The target was an immunity protein 30 domain-containing protein from Pseudomonas, possibly a single domain of it. Its site spanned helices and loops that mixed aromatic and charged side chains.

Target sequence: MHPSLKQALDIINIERNVAEYTQAFDAVHDVVSVFGELDLANRLFAEIPRTVPEELVAELFNLLAWQTNDNGAAMTREVETWLREQQDPRKLRIAMSLDVYPFPDAQEMHQVLSTLAVAIPEVATMCQTLMTSRKART

Starting minibinder: MRERLMKRLSSGWTAYLKVKNRDFYVVLRKGEKERIIFLPDRARVDGSFARAQWDRIAKEYDKFGN

Structure prediction before any mutation:
Amino acid sequence: MHPSLKQALDIINIERNVAEYTQAFDAVHDVVSVFGELDLANRLFAEIPRTVPEELVAELFNLLAWQTNDNGAAMTREVETWLREQQDPRKLRIAMSLDVYPFPDAQEMHQVLSTLAVAIPEVATMCQTLMTSRKART
Amino acid sequence: MRERLMKRLSSGWTAYLKVKNRDFYVVLRKGEKERIIFLPDRARVDGSFARAQWDRIAKEYDKFGN
């Protein structure tokens, strides 16, 4: 794992348990500088060991969205592709743990997650929770 | 619940982003003063919109100091 990525994950892990990120944004900015923005979510996912907690990877992605020139739009499209591929449960749980909803269209999200809940039962509860939370909003 | 420090403003306000159940809030603190500004629902699906709202609020509180 690249040192800048390890440092960002270590800092986020410490700071997400306090009320204030003081170093995490600078560390995440360095990750963007090292890796660039092209295929960023896919490349970081491949680089991060599967022993790293999924919620930590999700928080890394949440912070990265504030550091990219497109405000996380390309990364959001990458994780939406993961949800459509419906293959790796780790990718699926990360995609459903982000600050923003996948898919701007709520009906599209419902269709994709309904299919996913049937196809991969181990993430079905997370799919239902996300669909319910979004449906409760107008 | 996640509170993040986003920026210490030159006015003395500190701005935080708080996200709870994909609702976005800007929390501003200066001494004992606290202000909470809810972002519109579009922020939960549109990062560019969320950034624009953040920039507007931060700029407002950077200028006034009170």

All structures and binding changes were computed, not measured. Each mutant was made from, and compared with, the best design so far. Residues belong to the binder unless assigned to the target.

## Mutant 1

Ser48Arg replaced a second-helix serine that hydrogen-bonded to target Asn71. The mutant was predicted to bind less favorably than the starting design. Arginine only grazed target Asp70 and Asn71, suggesting that the short hydroxyl side chain fitted this loop better.

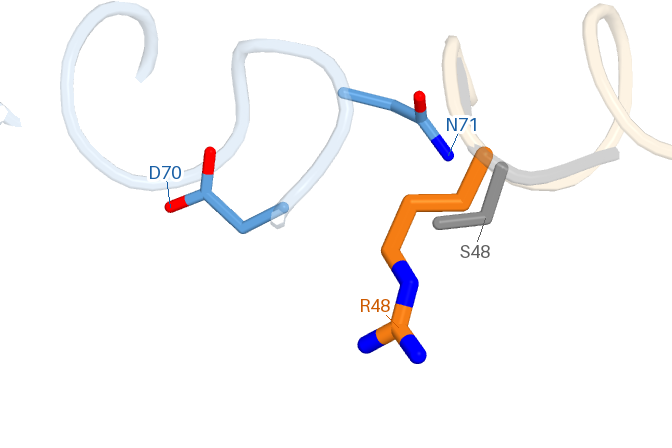
Ser48Arg beside target Asp70 and Asn71, with the old side chain gray, the new one orange and target residues blue. Each close-up shows one of several predicted models, with close polar atoms joined by dashes; a bond that most other predictions lack is treated as absent in the text.

## Mutant 2

Arg44Lys and Ala50Gly altered both helices. Arg44 lay against target Tyr101 and Arg137, bonding backbone to backbone with the tyrosine, while Ala50 grazed target Trp66. Together, the edits greatly impaired predicted binding. No reliable pose emerged to explain the loss.

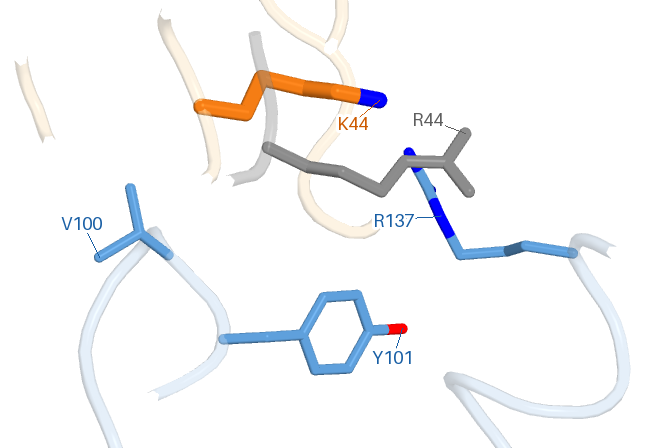
Arg44Lys with target Val100, Tyr101 and Arg137.

## Mutant 3

Val19Leu enlarged a second-strand residue resting on target Asp99, and Ala50Leu enlarged the alanine near target Trp66. Estimated affinity was lower. The pose was uncertain, so crowding by either leucine remained only a possibility.

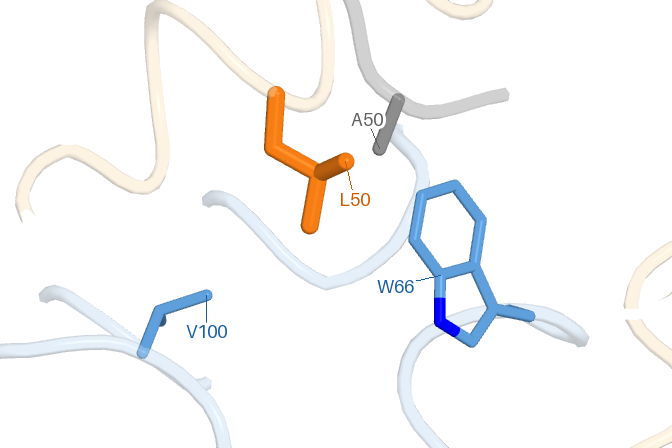
Ala50Leu with target Trp66 and Val100.

## Mutant 4

Leu17Phe changed a second-strand leucine that lay against target Trp66. The model expected diminished binding. Phenylalanine kept that contact, but Ser48 lost its hydrogen bond to target Asn71, and Arg51 switched its bond from the target backbone at Trp66 to Ala65. The larger ring may have displaced the second helix.

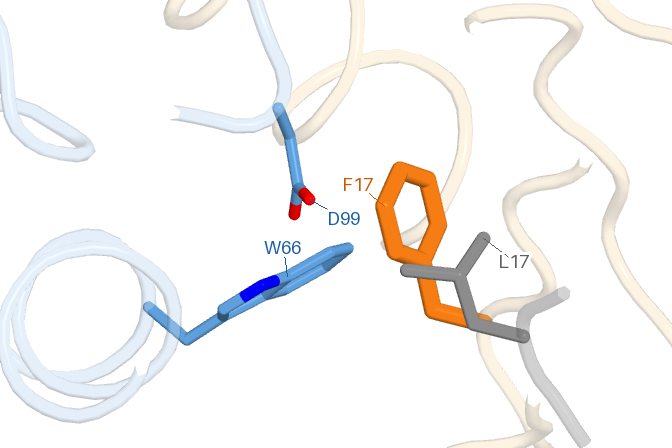
Leu17Phe with target Trp66 and Asp99.

## Mutant 5

Arg2Thr and Arg4Trp replaced first-strand arginines salt-bridged to target Glu59; Arg4 also paired with target Asp99. The complex was predicted to form less readily. Threonine touched target Tyr21, and tryptophan spread over target Asn62, Leu63, Trp66 and Asp99. This packing apparently could not replace the charge pairing.

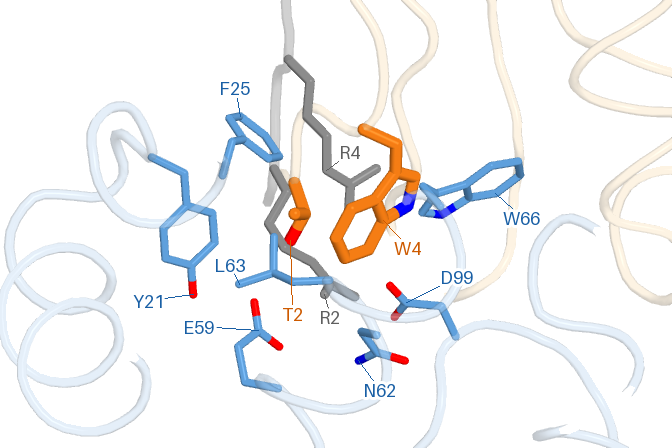
Arg2Thr and Arg4Trp near target Tyr21, Glu59, Trp66 and Asp99, with the old binder laid onto the new pose.

## Mutant 6

Glu3Arg changed a first-strand residue that skimmed target Val18, Ala19 and Glu20, while Leu17Arg replaced the leucine on target Trp66. Predicted binding went down sharply. No dependable pose resulted, though placing a charge at a hydrophobic contact was a plausible cost.

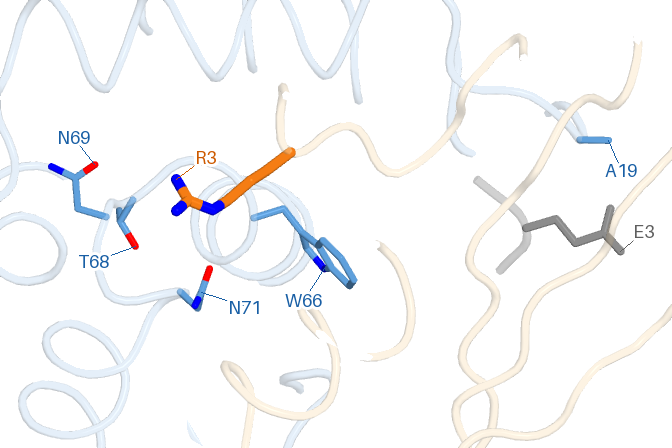
Glu3Arg laid onto the earlier pose, with target Ala19, Trp66 and Asn71.

## Mutant 7

Val19Lys replaced the valine on target Asp99, and Ala43Leu enlarged a first-helix residue that just reached target Val100. The mutant was computed to bind far less favorably. It could not be placed reliably; added bulk at either position may have outweighed any attraction between lysine and aspartate.

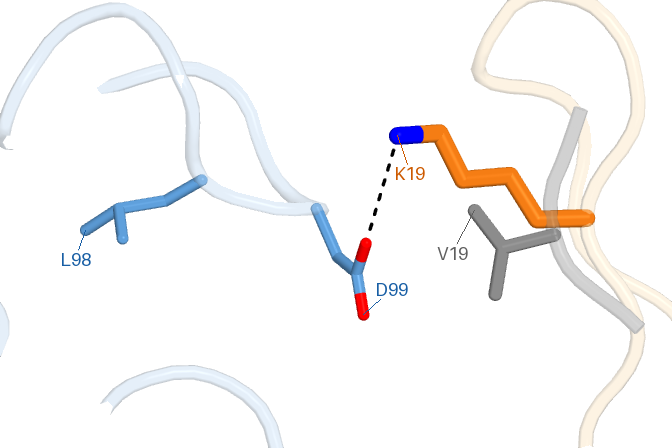
Val19Lys with target Leu98 and Asp99.

## Mutant 8

Arg4His removed the arginine bridging target Glu59 and Asp99, and Arg51Gln shortened a second-helix residue bonded to the backbone of target Trp66. The pair impaired modelled binding. Histidine hydrogen-bonded to target Trp66 and Asp99, and glutamine to target Asn71. These shorter, largely neutral side chains probably substituted poorly for arginine's reach and charge.

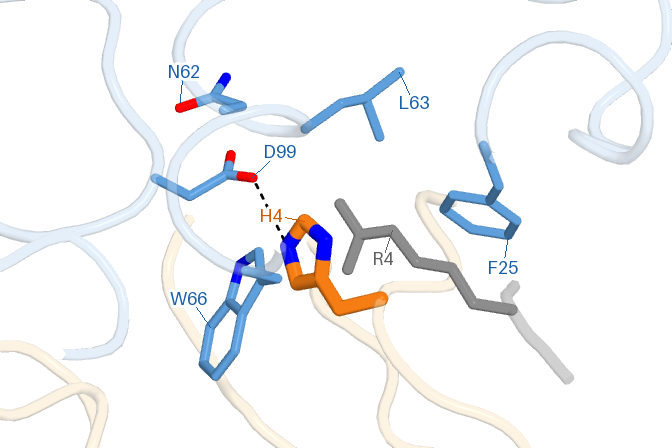
Arg4His near target Trp66 and Asp99, with the old binder laid onto the new pose.

## Mutant 9

Glu3Arg and Ala50Gly changed residues in only glancing contact with the target, around its Ala19 and Trp66 respectively. Affinity was estimated to be lower. Arg3 gained a backbone hydrogen bond with target Ala19, but Ser48 and Arg51 lost their bonds to the target. Glycine may have loosened their helix, although its effect was not isolated.

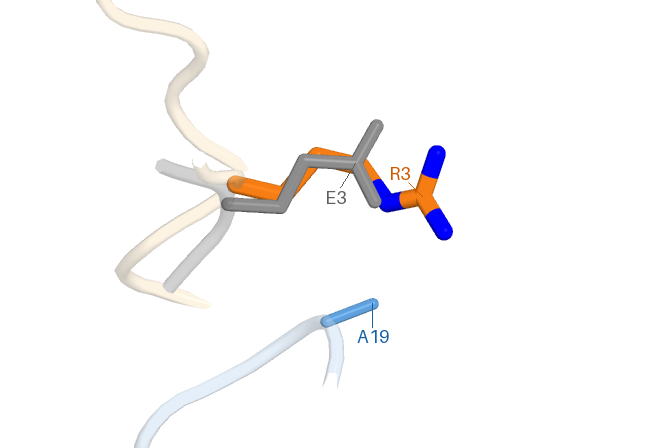
Glu3Arg with target Ala19.

## Mutant 10

Arg8Val and Tyr16Glu replaced first- and second-strand residues that held target Glu20 by a salt bridge and a hydrogen bond, respectively. The model expected greatly improved binding, and both edits were carried forward. Neither new residue touched the target steadily, but Arg4 gained contact with target Trp66 and Arg51 a hydrogen bond to target Asn71. Releasing target Glu20 may have let the binder settle better, though neither edit could be credited alone.

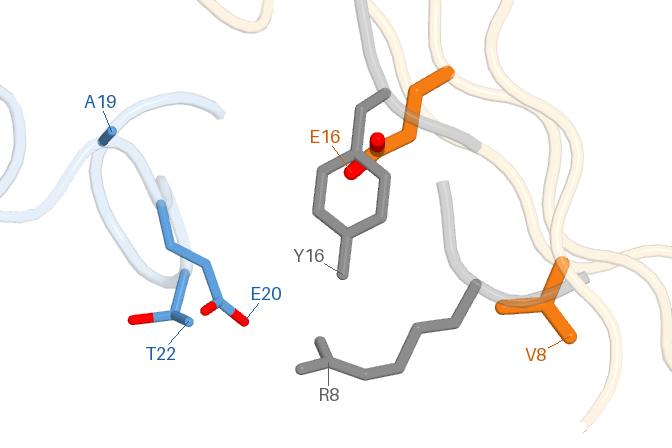
Arg8Val and Tyr16Glu with target Ala19, Glu20 and Thr22.

## Mutant 11

Arg2Phe and Met6Val altered the first strand, where Arg2 now bonded to the backbone of target Arg16 and Met6 had no lasting contact. The complex was predicted to form far less readily. No trustworthy pose was found; phenylalanine's inability to donate a side-chain hydrogen bond may have contributed.

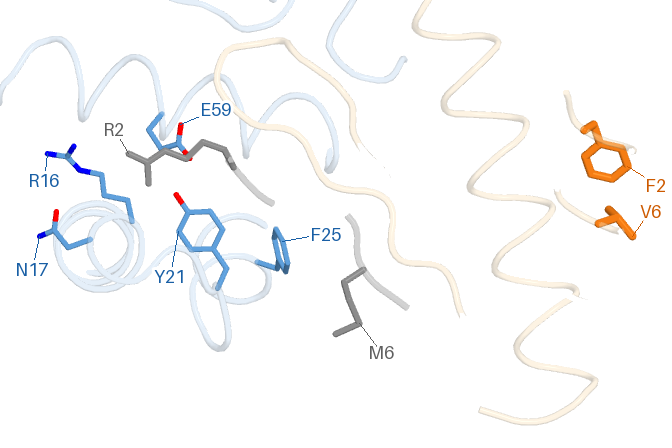
Arg2Phe and Met6Val laid onto the earlier pose, with target Arg16, Phe25 and Glu59.

## Mutant 12

Arg22Lys changed a loop arginine that bonded to the target backbone at Met96 and Leu98 and lay against target Asp99, Tyr101 and Leu130. Computed binding fell steeply, leaving the pose uncertain. Because lysine preserved the charge, arginine's flat, branched hydrogen-bonding group was probably what mattered.

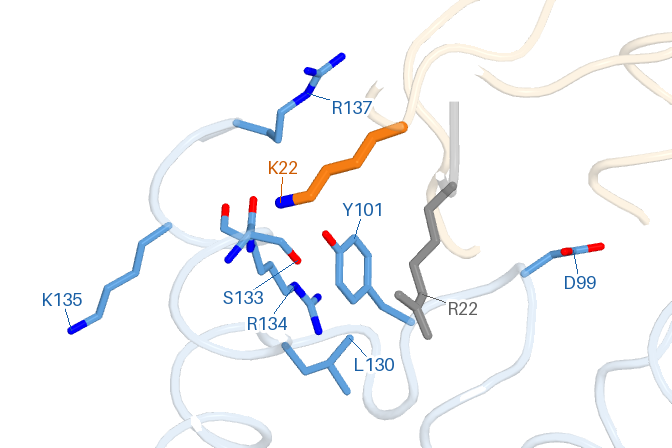
Arg22Lys laid onto the earlier pose, with target Asp99, Tyr101 and Leu130.

## Mutant 13

Val19Asn made the residue on target Asp99 polar, while Arg51Ile removed a hydrogen-bond donor to target Trp66 and Asn71. The mutant was expected to bind far less favorably. Its placement was unresolved, and either lost nonpolar packing or lost hydrogen bonding could have been responsible.

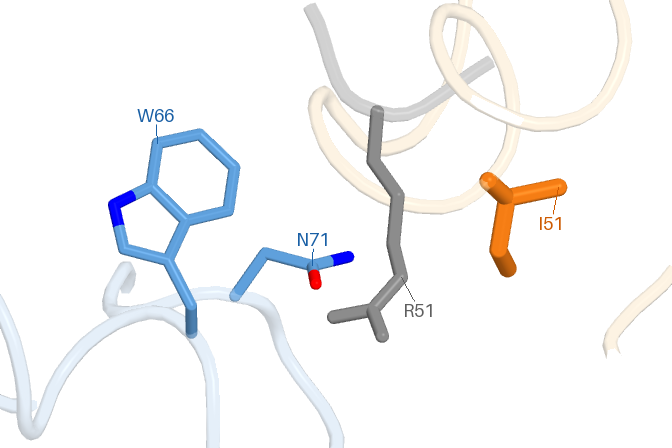
Arg51Ile laid onto the earlier pose, with target Trp66 and Asn71.

## Mutant 14

Glu3Leu replaced a glutamate that now bonded to the backbone of target Tyr21 and rested on target Phe25. The edit boosted predicted binding and joined Arg8Val and Tyr16Glu in the best design so far. Leucine gave up the hydrogen bond but stayed on the aromatic ring, which likely preferred a nonpolar neighbor to a carboxylate.

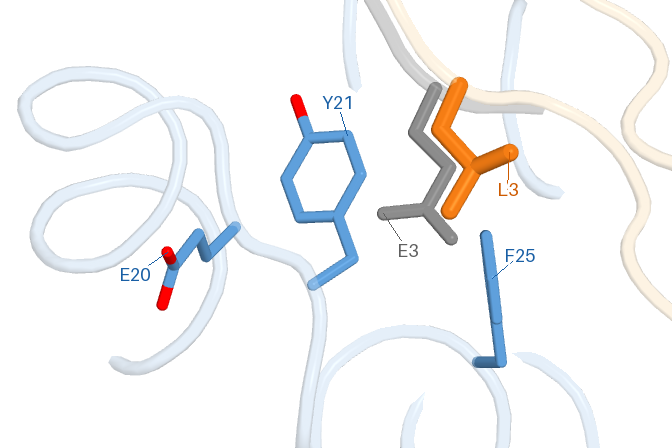
Glu3Leu with target Glu20, Tyr21 and Phe25.

## Mutant 15

Arg2Lys changed an arginine that by now hydrogen-bonded to target Tyr21 and paired with target Glu59. Estimated affinity was close to that of the best design so far, and the edit was not kept. Lysine retained only the salt bridge, suggesting that positive charge sufficed here.

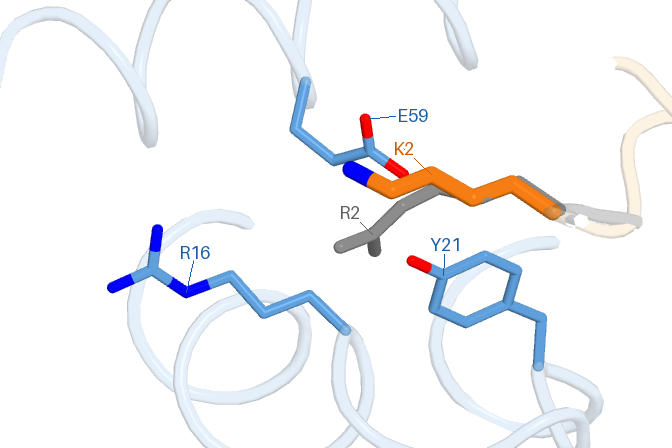
Arg2Lys with target Arg16, Tyr21 and Glu59.

## Mutant 16

Asp46Trp enlarged a loop residue that lacked a stable target contact. The model expected weaker binding. Tryptophan reached target Pro104, but Ser48 lost its bond to target Asn71, so the bulky ring perhaps disturbed the adjoining helix.

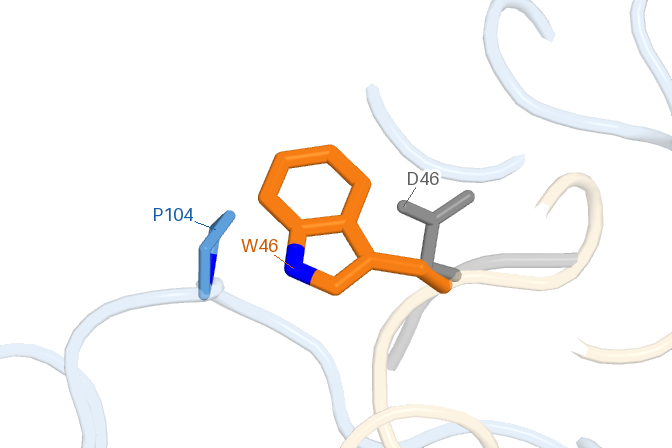
Asp46Trp with target Pro104.

## Mutant 17

Phe24Leu changed a third-strand ring lying on target Trp66 and Val100, and Arg44Gln replaced an arginine now hydrogen-bonded to target Tyr101 and Ser133. The complex was predicted to form less readily. Leucine lost the contact with target Val100, while glutamine kept the backbone pairing with target Tyr101 but lost arginine's other hydrogen bonds. Either loss might have contributed.

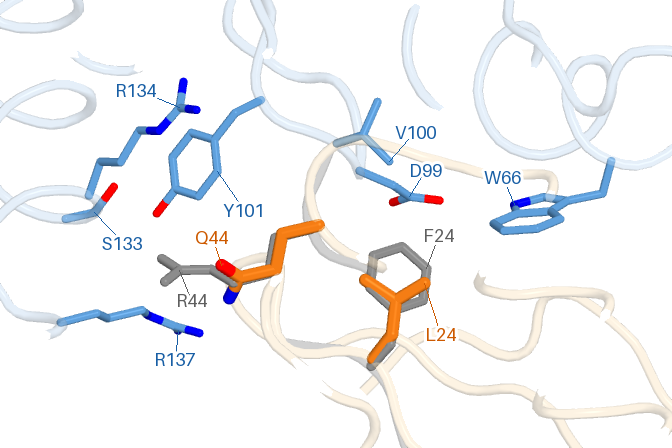
Phe24Leu and Arg44Gln with target Trp66, Val100, Tyr101 and Ser133.

## Mutant 18

Leu3Met and Leu17Phe replaced the leucines on target Phe25 and Trp66, respectively. Predicted binding dropped sharply. Both contacts persisted, but Arg44 lost a hydrogen bond to target Tyr101, and Ser48 its bond to target Asn71. The latter echoed Leu17Phe alone, again suggesting crowding, while methionine's share remained unclear.

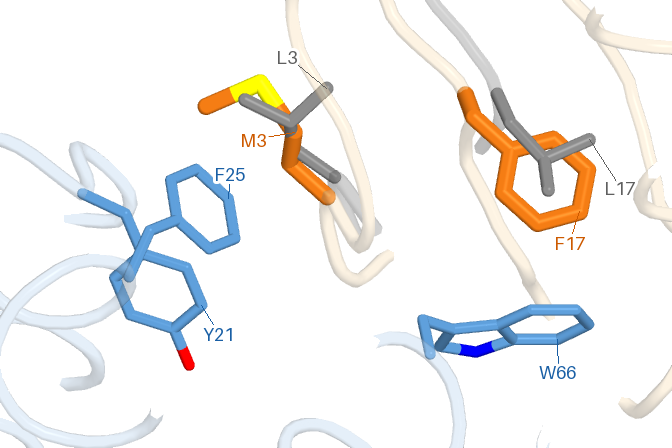
Leu3Met and Leu17Phe with target Tyr21, Phe25 and Trp66.

## Mutant 19

Arg44Met removed the charge from the first-helix residue bonded to target Tyr101 and Ser133. The mutant was predicted to bind about as favorably as the best design so far and was not kept. Methionine preserved the backbone pairing and lay against target Tyr101 and Arg137. Arginine's side-chain hydrogen bonds thus seemed dispensable, hinting that Phe24Leu contributed to the loss in mutant 17.

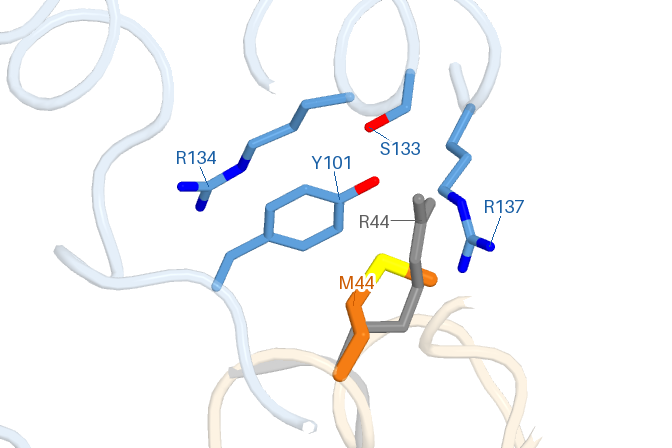
Arg44Met with target Tyr101, Ser133 and Arg137.

## Resulting design and target preferences

The overall best was mutant 14, which carried Glu3Leu, Arg8Val and Tyr16Glu and was predicted to bind far better than the starting design.

Final sequence: MRLRLMKVLSSGWTAELKVKNRDFYVVLRKGEKERIIFLPDRARVDGSFARAQWDRIAKEYDKFGN

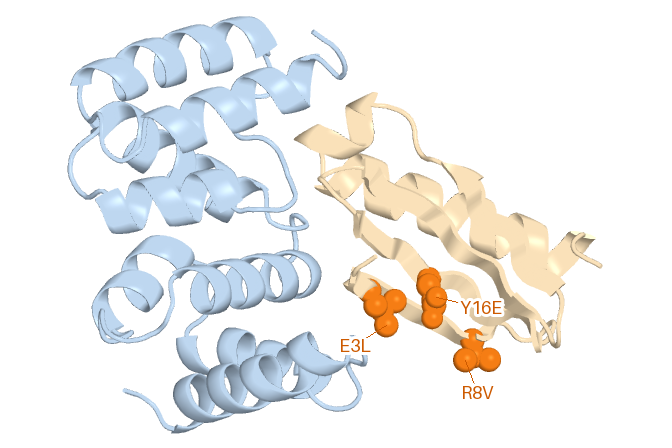
The final complex, with the target pale blue, the binder pale orange and side chains that differ from the start as orange spheres.

The predictions favored positive charge facing target Glu59 and Asp99, supplied by arginine or lysine at binder position 2 and arginine at 4. They specifically favored Arg22 against the target backbone at Met96 and Leu98, and the hydrogen-bonding Ser48 and Arg51 around target Asn71. The preferred nonpolar contacts were Leu3 on target Phe25, Leu17 and Phe24 on target Trp66, and the compact Val19 on target Asp99. Position 44 accepted arginine or methionine, both long side chains that lay against target Tyr101 while the backbones paired. Evidence for positions 4, 19, 24 and 51 came only from paired edits.

The predictions disfavored keeping the Arg8 and Tyr16 pair that held target Glu20, substituting lysine at 22, and removing the charges at 2 and 4. They also disfavored bulkier residues at 17, 46 or 48, where added size came with the loss of the hydrogen bond between position 48 and target Asn71.